We began with a nanobody set against a CSD domain-containing protein.

The target sequence: MDERETGVVKWFNDKKGYGFISRESGEDVFVHYTSIAGEGFRSLAEGERVEFTIKQDHKGQAAVDVRKL

The starting nanobody: QGQLVESGGGLVQPGGSLRLSCADAGDFFDSLIMAWYRQAPGKERELVARIVGESLTTYADFVKGRFTISRDNAKSTLYLQMNSLKPEDTAMYYCARQEPTDAGSLETYWGQGTRVTVSA

Co-folded model of the target and the binder:
Amino acid sequence: MDERETGVVKWFNDKKGYGFISRESGEDVFVHYTSIAGEGFRSLAEGERVEFTIKQDHKGQAAVDVRKL
Amino acid sequence: QGQLVESGGGLVQPGGSLRLSCADAGDFFDSLIMAWYRQAPGKERELVARIVGESLTTYADFVKGRFTISRDNAKSTLYLQMNSLKPEDTAMYYCARQEPTDAGSLETYWGQGTRVTVSA
């Protein structure tokens, strides 16, 4: 069972396809455009509220299944 | 054989200042995301500050305006200016280069660390 967190998009660069999400506690978390749920243009806006799951890589964390709220 | 070399650590009294430096012999100026992390004895490594590009900065809450991350791409050097140091800041400080991967994750490449000790 994957626990969901909510957070606020700190920034997202459309050209590079990634950004960071501010969490309620802890370090901000990296988000890649391929992890944004939905169809069409995969992008986020600064200040946007999102829901996501944290996934651990061997060197760090990333947000996956990122959905706009 | 590491590519990141930290310097500038040392022993300092509470309230003092230190400036940490991190040099990258080969690829530093190509990295968009650079960061400082720290690890105190018995604790996990934690983010202190991150810089993206030339000026997009993020600081951990415990910094509270005391530290400033900056970079000088002409010298291939990352800096952490630490002011108003507290005993709680005692830790090994690591320079990090962070690279997005095609798999949607963020890889982190670590330096060897420089020790900072804040005590009377």

Residues are numbered sequentially along each chain, not by an antibody scheme. Every structure and every effect on binding came from computational prediction, not from measurement.

The nanobody sat across the target's strands, over the aromatic residues W11, Y18, F20 and F30. From CDR1, I33 rested on target Y18 and F20, and L32 on target K16. From CDR2, V52 and L56 covered target W11, T58 met target K10, and R50 lay on target F20 while forming a salt bridge with target E27. Framework Y37 and L47 also met that glutamate, Y37 with a hydrogen bond. From CDR3, P100 touched target Y18 and F30, and L106 target F20 and F30.

## Round 1: R50Y/T108Y

The R50Y/T108Y variant was built from the starting design, our first baseline, and was the weaker predicted binder. It could not be placed reliably on the target. T108 had no steady contact, so the likelier cost was losing arginine's salt bridge to target E27, though the substitutions were not separated.

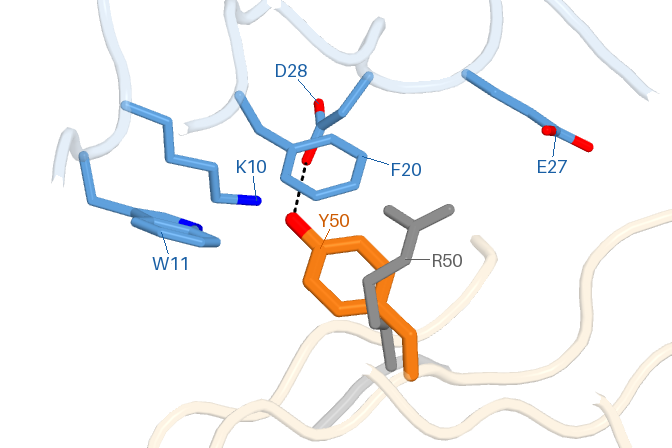
R50Y, with the old side chain gray, the new one orange, and target K10, W11, F20, E27 and D28 blue. Here and below, any dashes link polar atoms that lie close in one sampled model; the text counts only contacts that most of the models share.

## Round 2: G104T

The next change was G104T, and the predicted outcome was a decline in binding. This CDR3 glycine had only grazed target F30, H32, T34 and A62, yet with threonine the pose became uncertain. The loop may have needed glycine's small size or backbone freedom.

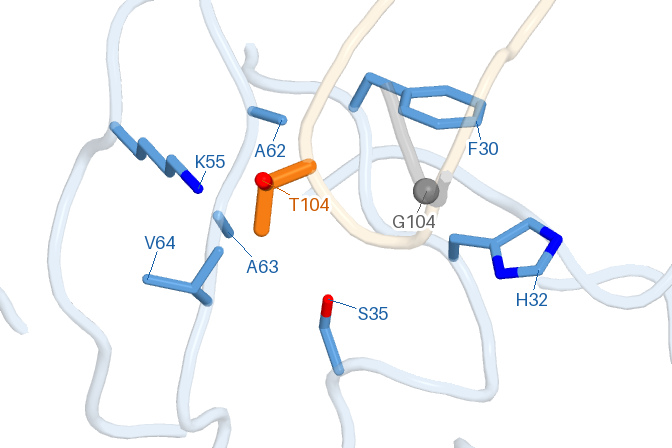
G104T laid onto the earlier design's pose, near target F30, H32, S35 and A62.

## Round 3: D102E

D102E made predicted binding about the same, and the baseline stayed. The CDR3 aspartate had just brushed target H32, and the longer glutamate found no steady partner, so little seemed to be at stake.

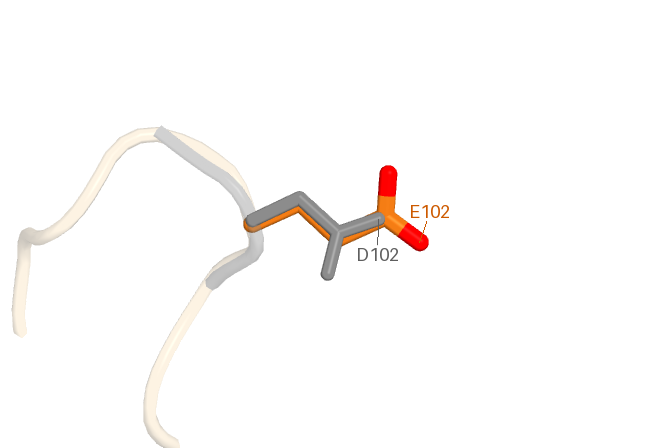
D102E, with no target residue close enough to be drawn.

## Round 4: S105L

As far as modelled binding went, S105L was highly beneficial, and it became the baseline. Serine had hardly reached target F30 and A62. Leucine nestled against target K55, K59, G60, Q61 and A62, and its CDR3 neighbour L106 gained a backbone-to-backbone hydrogen bond with target Q61. Even lysine and glutamine offer nonpolar carbon surface, and leucine plausibly used it to anchor the loop.

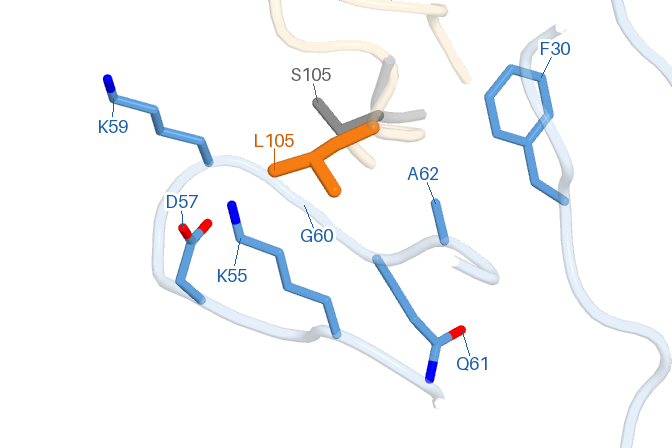
S105L among target F30, K55, K59, G60, Q61 and A62.

## Round 5: I33T

Under I33T, the interface was predicted to become much weaker. Isoleucine had leaned on target Y18, and the variant had no dependable pose. Threonine is also branched but is smaller and polar, so it probably covered that ring poorly.

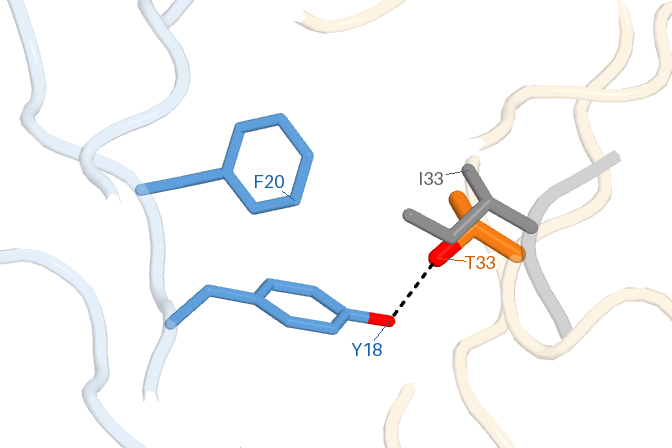
I33T beside target Y18 and F20.

## Round 6: P100R

The P100R variant was a far weaker predicted binder than the baseline. Proline had fitted against target Y18 and F30, whereas arginine left the placement in doubt. A long, charged side chain may have been hard to accommodate by those rings.

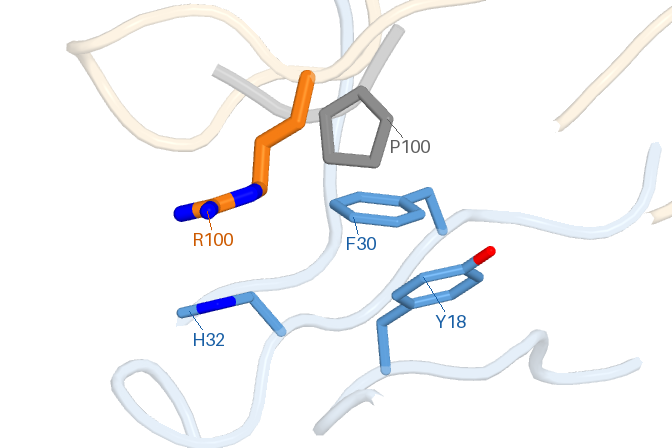
P100R with target Y18, F30 and H32.

## Round 7: L105Y

With the substitution L105Y, the computed outcome was a decline in binding. Tyrosine kept target K55, G60 and Q61 and added D57, but gave up K59 and A62. Its flat ring apparently matched this patch less well than leucine did.

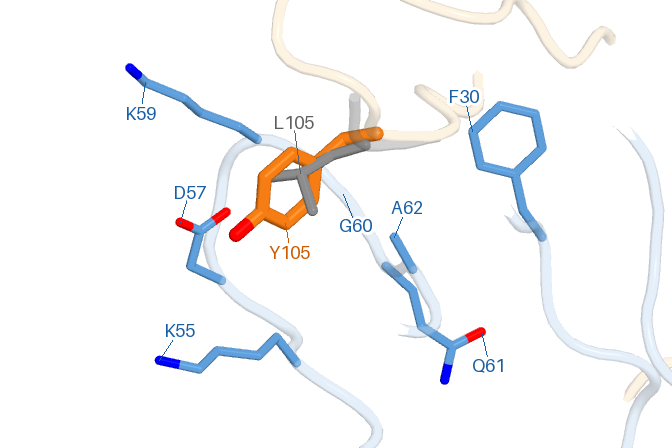
L105Y among target K55, D57, K59, G60, Q61 and A62.

## Round 8: P100L

P100L made predicted binding much weaker. Proline's contacts with target Y18 and F30 gave way to an unresolved pose. Since leucine is nonpolar, charge could not be the whole story here, and side-chain shape or backbone restraint probably mattered.

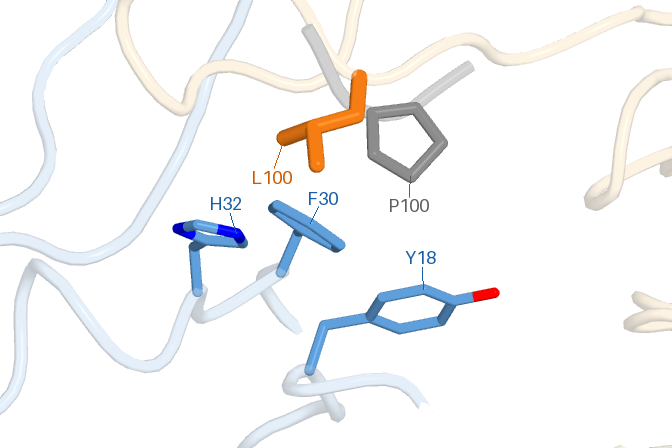
P100L with target Y18, F30 and H32.

## Round 9: R50L/L106M

For modelled binding, R50L/L106M was severely detrimental, and no reliable pose emerged. In the baseline, R50 lay on target F20 and paired with target E27 and D28, while L106 covered target F20 and F30. Leucine could not supply those salt bridges, and flexible methionine may have fitted the rings differently. Either could have been responsible.

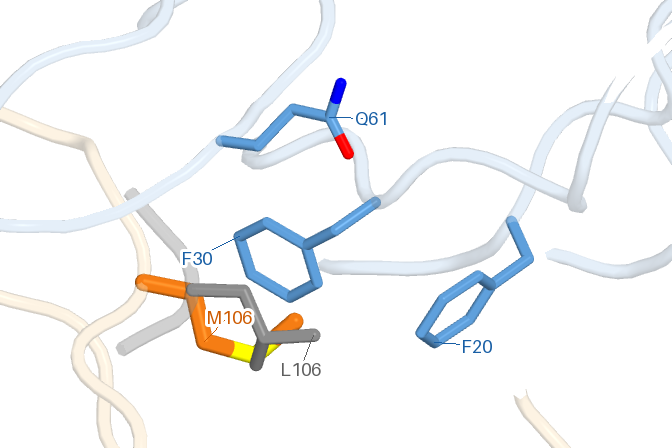
L106M near target F20, F30 and Q61.

## Round 10: V52L/T58E

Under V52L/T58E, the interface was expected to become weaker. Position 52 stayed on target W11, but position 58 left target K10 for target D28. There glutamate made a hydrogen bond to the backbone while bringing two negative charges close. Repulsion was a plausible cause, although the larger leucine could have contributed.

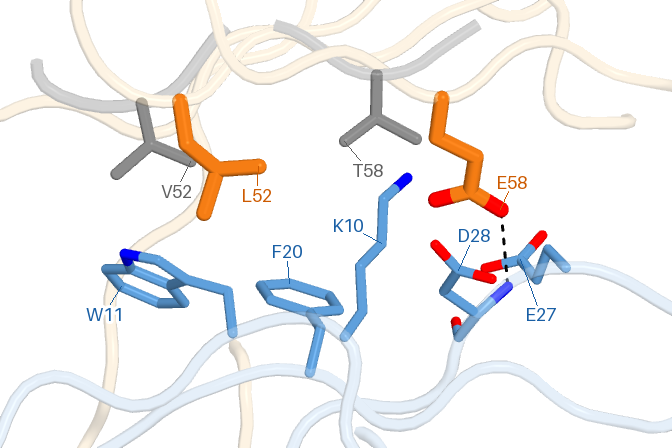
V52L/T58E with target K10, W11, F20, E27 and D28.

## Round 11: L105N

Built from the same baseline, L105N was by far the weaker predicted binder. Where leucine had been well seated, asparagine only skimmed target F30, D57, K59 and A62, and the backbone hydrogen bond from L106 to target Q61 disappeared. The two side chains are similar in size, which suggested that leucine's nonpolar character mattered.

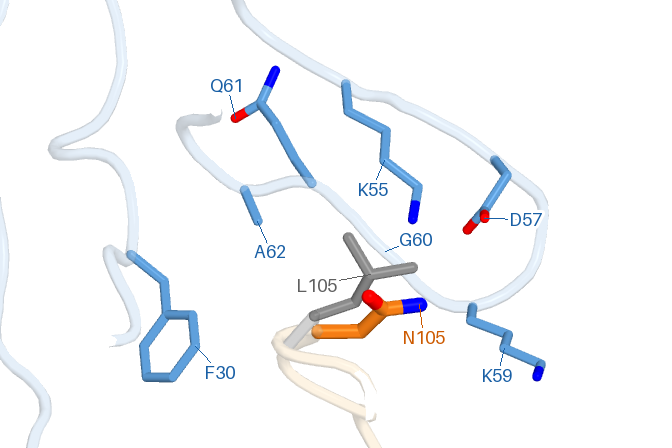
L105N among target F30, D57, K59, Q61 and A62.

## Round 12: L32P/R50I

The binder next received L32P/R50I, and the predicted outcome was a steep decline, with no trustworthy pose. Proline replaced the leucine on target K16 and may have distorted CDR1, while isoleucine removed the charge facing target E27 and D28. Their effects could not be told apart.

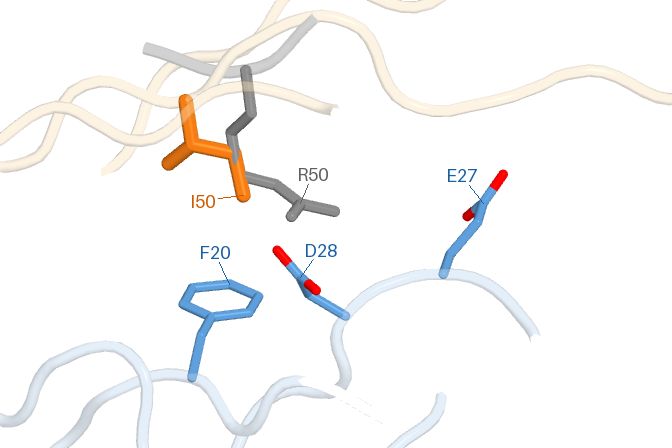
R50I beside target F20, E27 and D28.

## Round 13: L106Y

L106Y made computed binding much weaker. Leucine had sat on target F20 and F30 with its backbone bonded to target Q61, and the variant could not be confidently positioned. Tyrosine was perhaps too bulky for that arrangement.

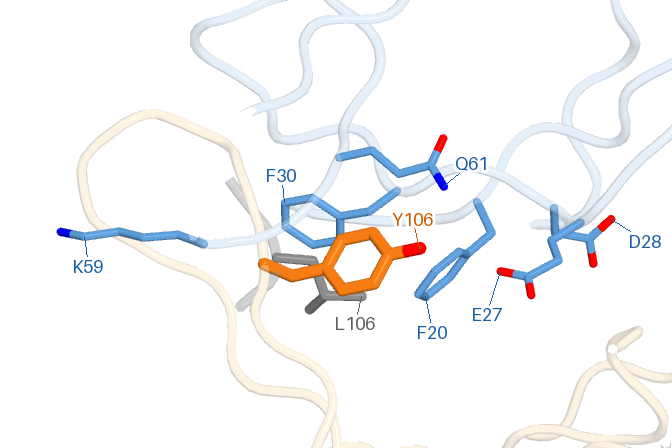
L106Y near target F20, E27, D28, F30, K59 and Q61.

## Round 14: L56R

As far as predicted binding went, L56R was beneficial, and it joined S105L in the baseline. Both side chains lay against target W11, so the contacts alone did not explain the gain. One possibility was that arginine's flat, charged end stacked well on the tryptophan ring.

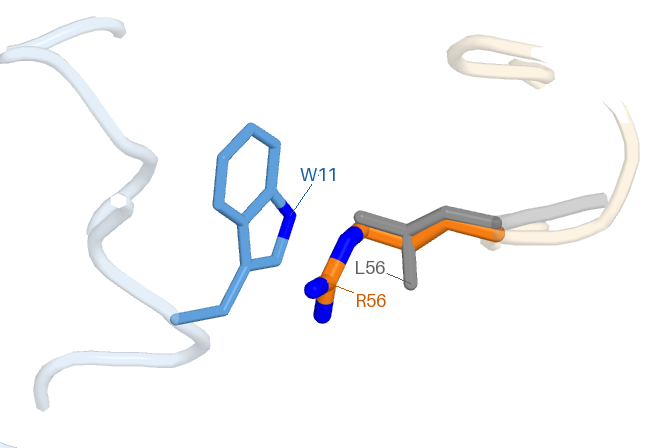
L56R beside target W11.

## Round 15: G104V

Under G104V, the modelled interface became much weaker. Glycine had lightly touched target F30, H32 and A62, and valine, like threonine earlier, left the pose uncertain. Both branch close to the backbone, again suggesting a tight space or a turn that needed glycine.

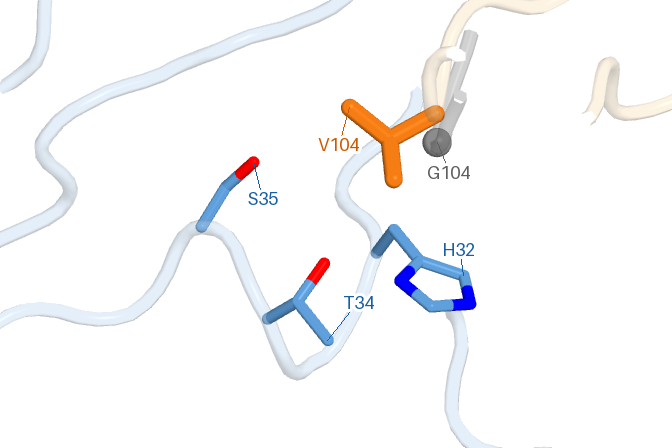
G104V near target H32, T34 and S35.

## Round 16: R56Y/L105D

The R56Y/L105D variant was a far weaker predicted binder than the baseline and lacked a convincing pose. Tyrosine replaced the arginine on target W11, and aspartate replaced the leucine on target K55 and K59 through A62. The earlier asparagine result cast suspicion on aspartate, but this round alone could not decide.

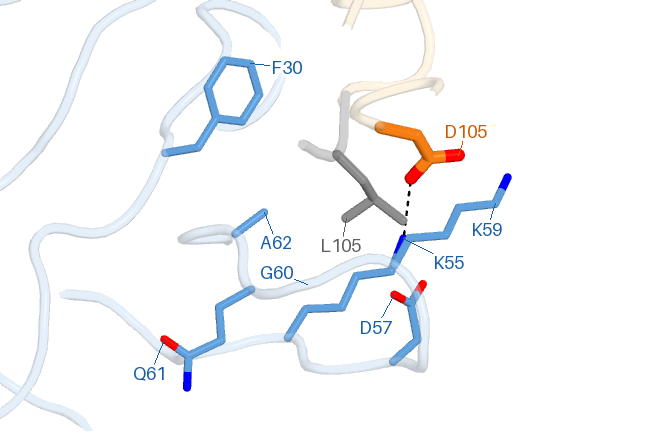
L105D among target K55, D57, K59, G60, Q61 and A62.

## Round 17: L32D/P100I

Then came L32D/P100I, and the predicted outcome was an improvement, so both entered the baseline. Leucine had simply rested on target K16, whereas aspartate formed a salt bridge with it and a hydrogen bond to target Y18. Isoleucine kept proline's contacts with target Y18 and F30, and binder V52 now reached that tyrosine too.

The new polar bonds offered one explanation. Isoleucine, branching nearer the backbone, may also have fitted where leucine and arginine had not. Neither substitution was tried alone, so neither could take the credit.

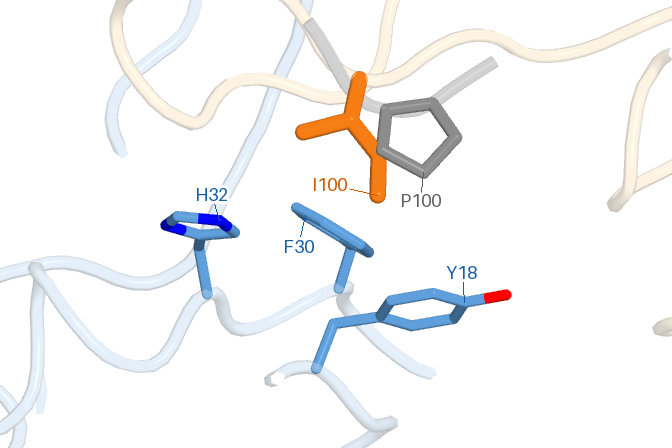
P100I with target Y18, F30 and H32.

## Round 18: R56Y

R56Y left predicted binding essentially unchanged, and the baseline kept arginine. Tyrosine also lay on target W11, perhaps offering a comparable flat surface. Binder V52 gained contact with target K16, and binder T58 a hydrogen bond to target K10, without clear benefit. This pointed further toward L105D as the problem in round 16, although the baseline had since changed.

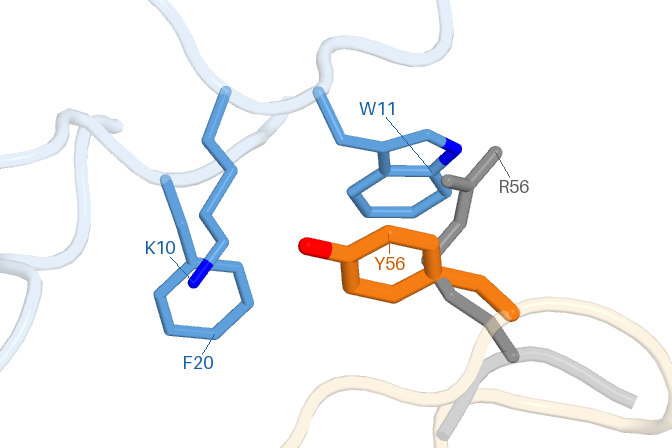
R56Y with target K10, W11 and F20.

## The design and its target

The best design overall carried L32D/L56R/P100I/S105L. It had a confidently modelled interface and was predicted to bind far better than the start.

Its sequence: QGQLVESGGGLVQPGGSLRLSCADAGDFFDSDIMAWYRQAPGKERELVARIVGESRTTYADFVKGRFTISRDNAKSTLYLQMNSLKPEDTAMYYCARQEITDAGLLETYWGQGTRVTVSA

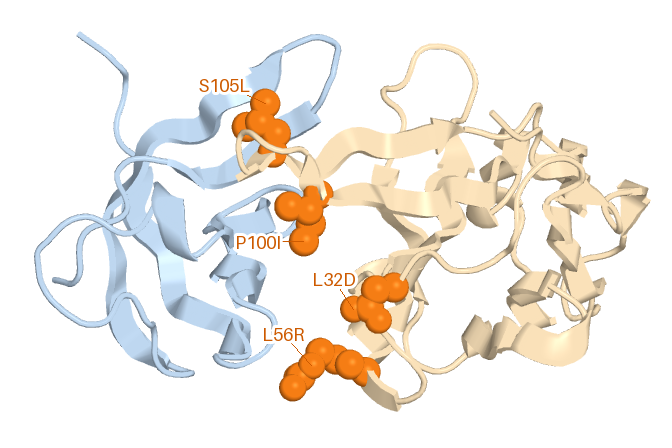
The whole final complex, with the target pale blue, the binder pale orange, and side chains that differ from the start as orange spheres.

So what did this target want? At the centre, the predictions favored well-fitted nonpolar side chains on its aromatic rings: I33 on target Y18, V52 on target W11 and Y18, and L106 on target F20 and F30. Position 100 took proline, or isoleucine when accompanied by D32. Position 105 favored leucine, which came with a backbone hydrogen bond from L106 to target Q61. At position 56, arginine or tyrosine suited target W11.

Around that centre, the favored design matched charges: D32 with target K16, E107 with target K59, and R50 with target E27, supported by framework Y37 and L47. Every variant that replaced R50 fared worse, though each carried a second substitution.

The predictions argued against threonine at binder position 33, arginine or leucine at 100, branched replacements for G104, small polar residues at 105, tyrosine at 105 or 106 and, less certainly, a negative charge at 58 beside target D28.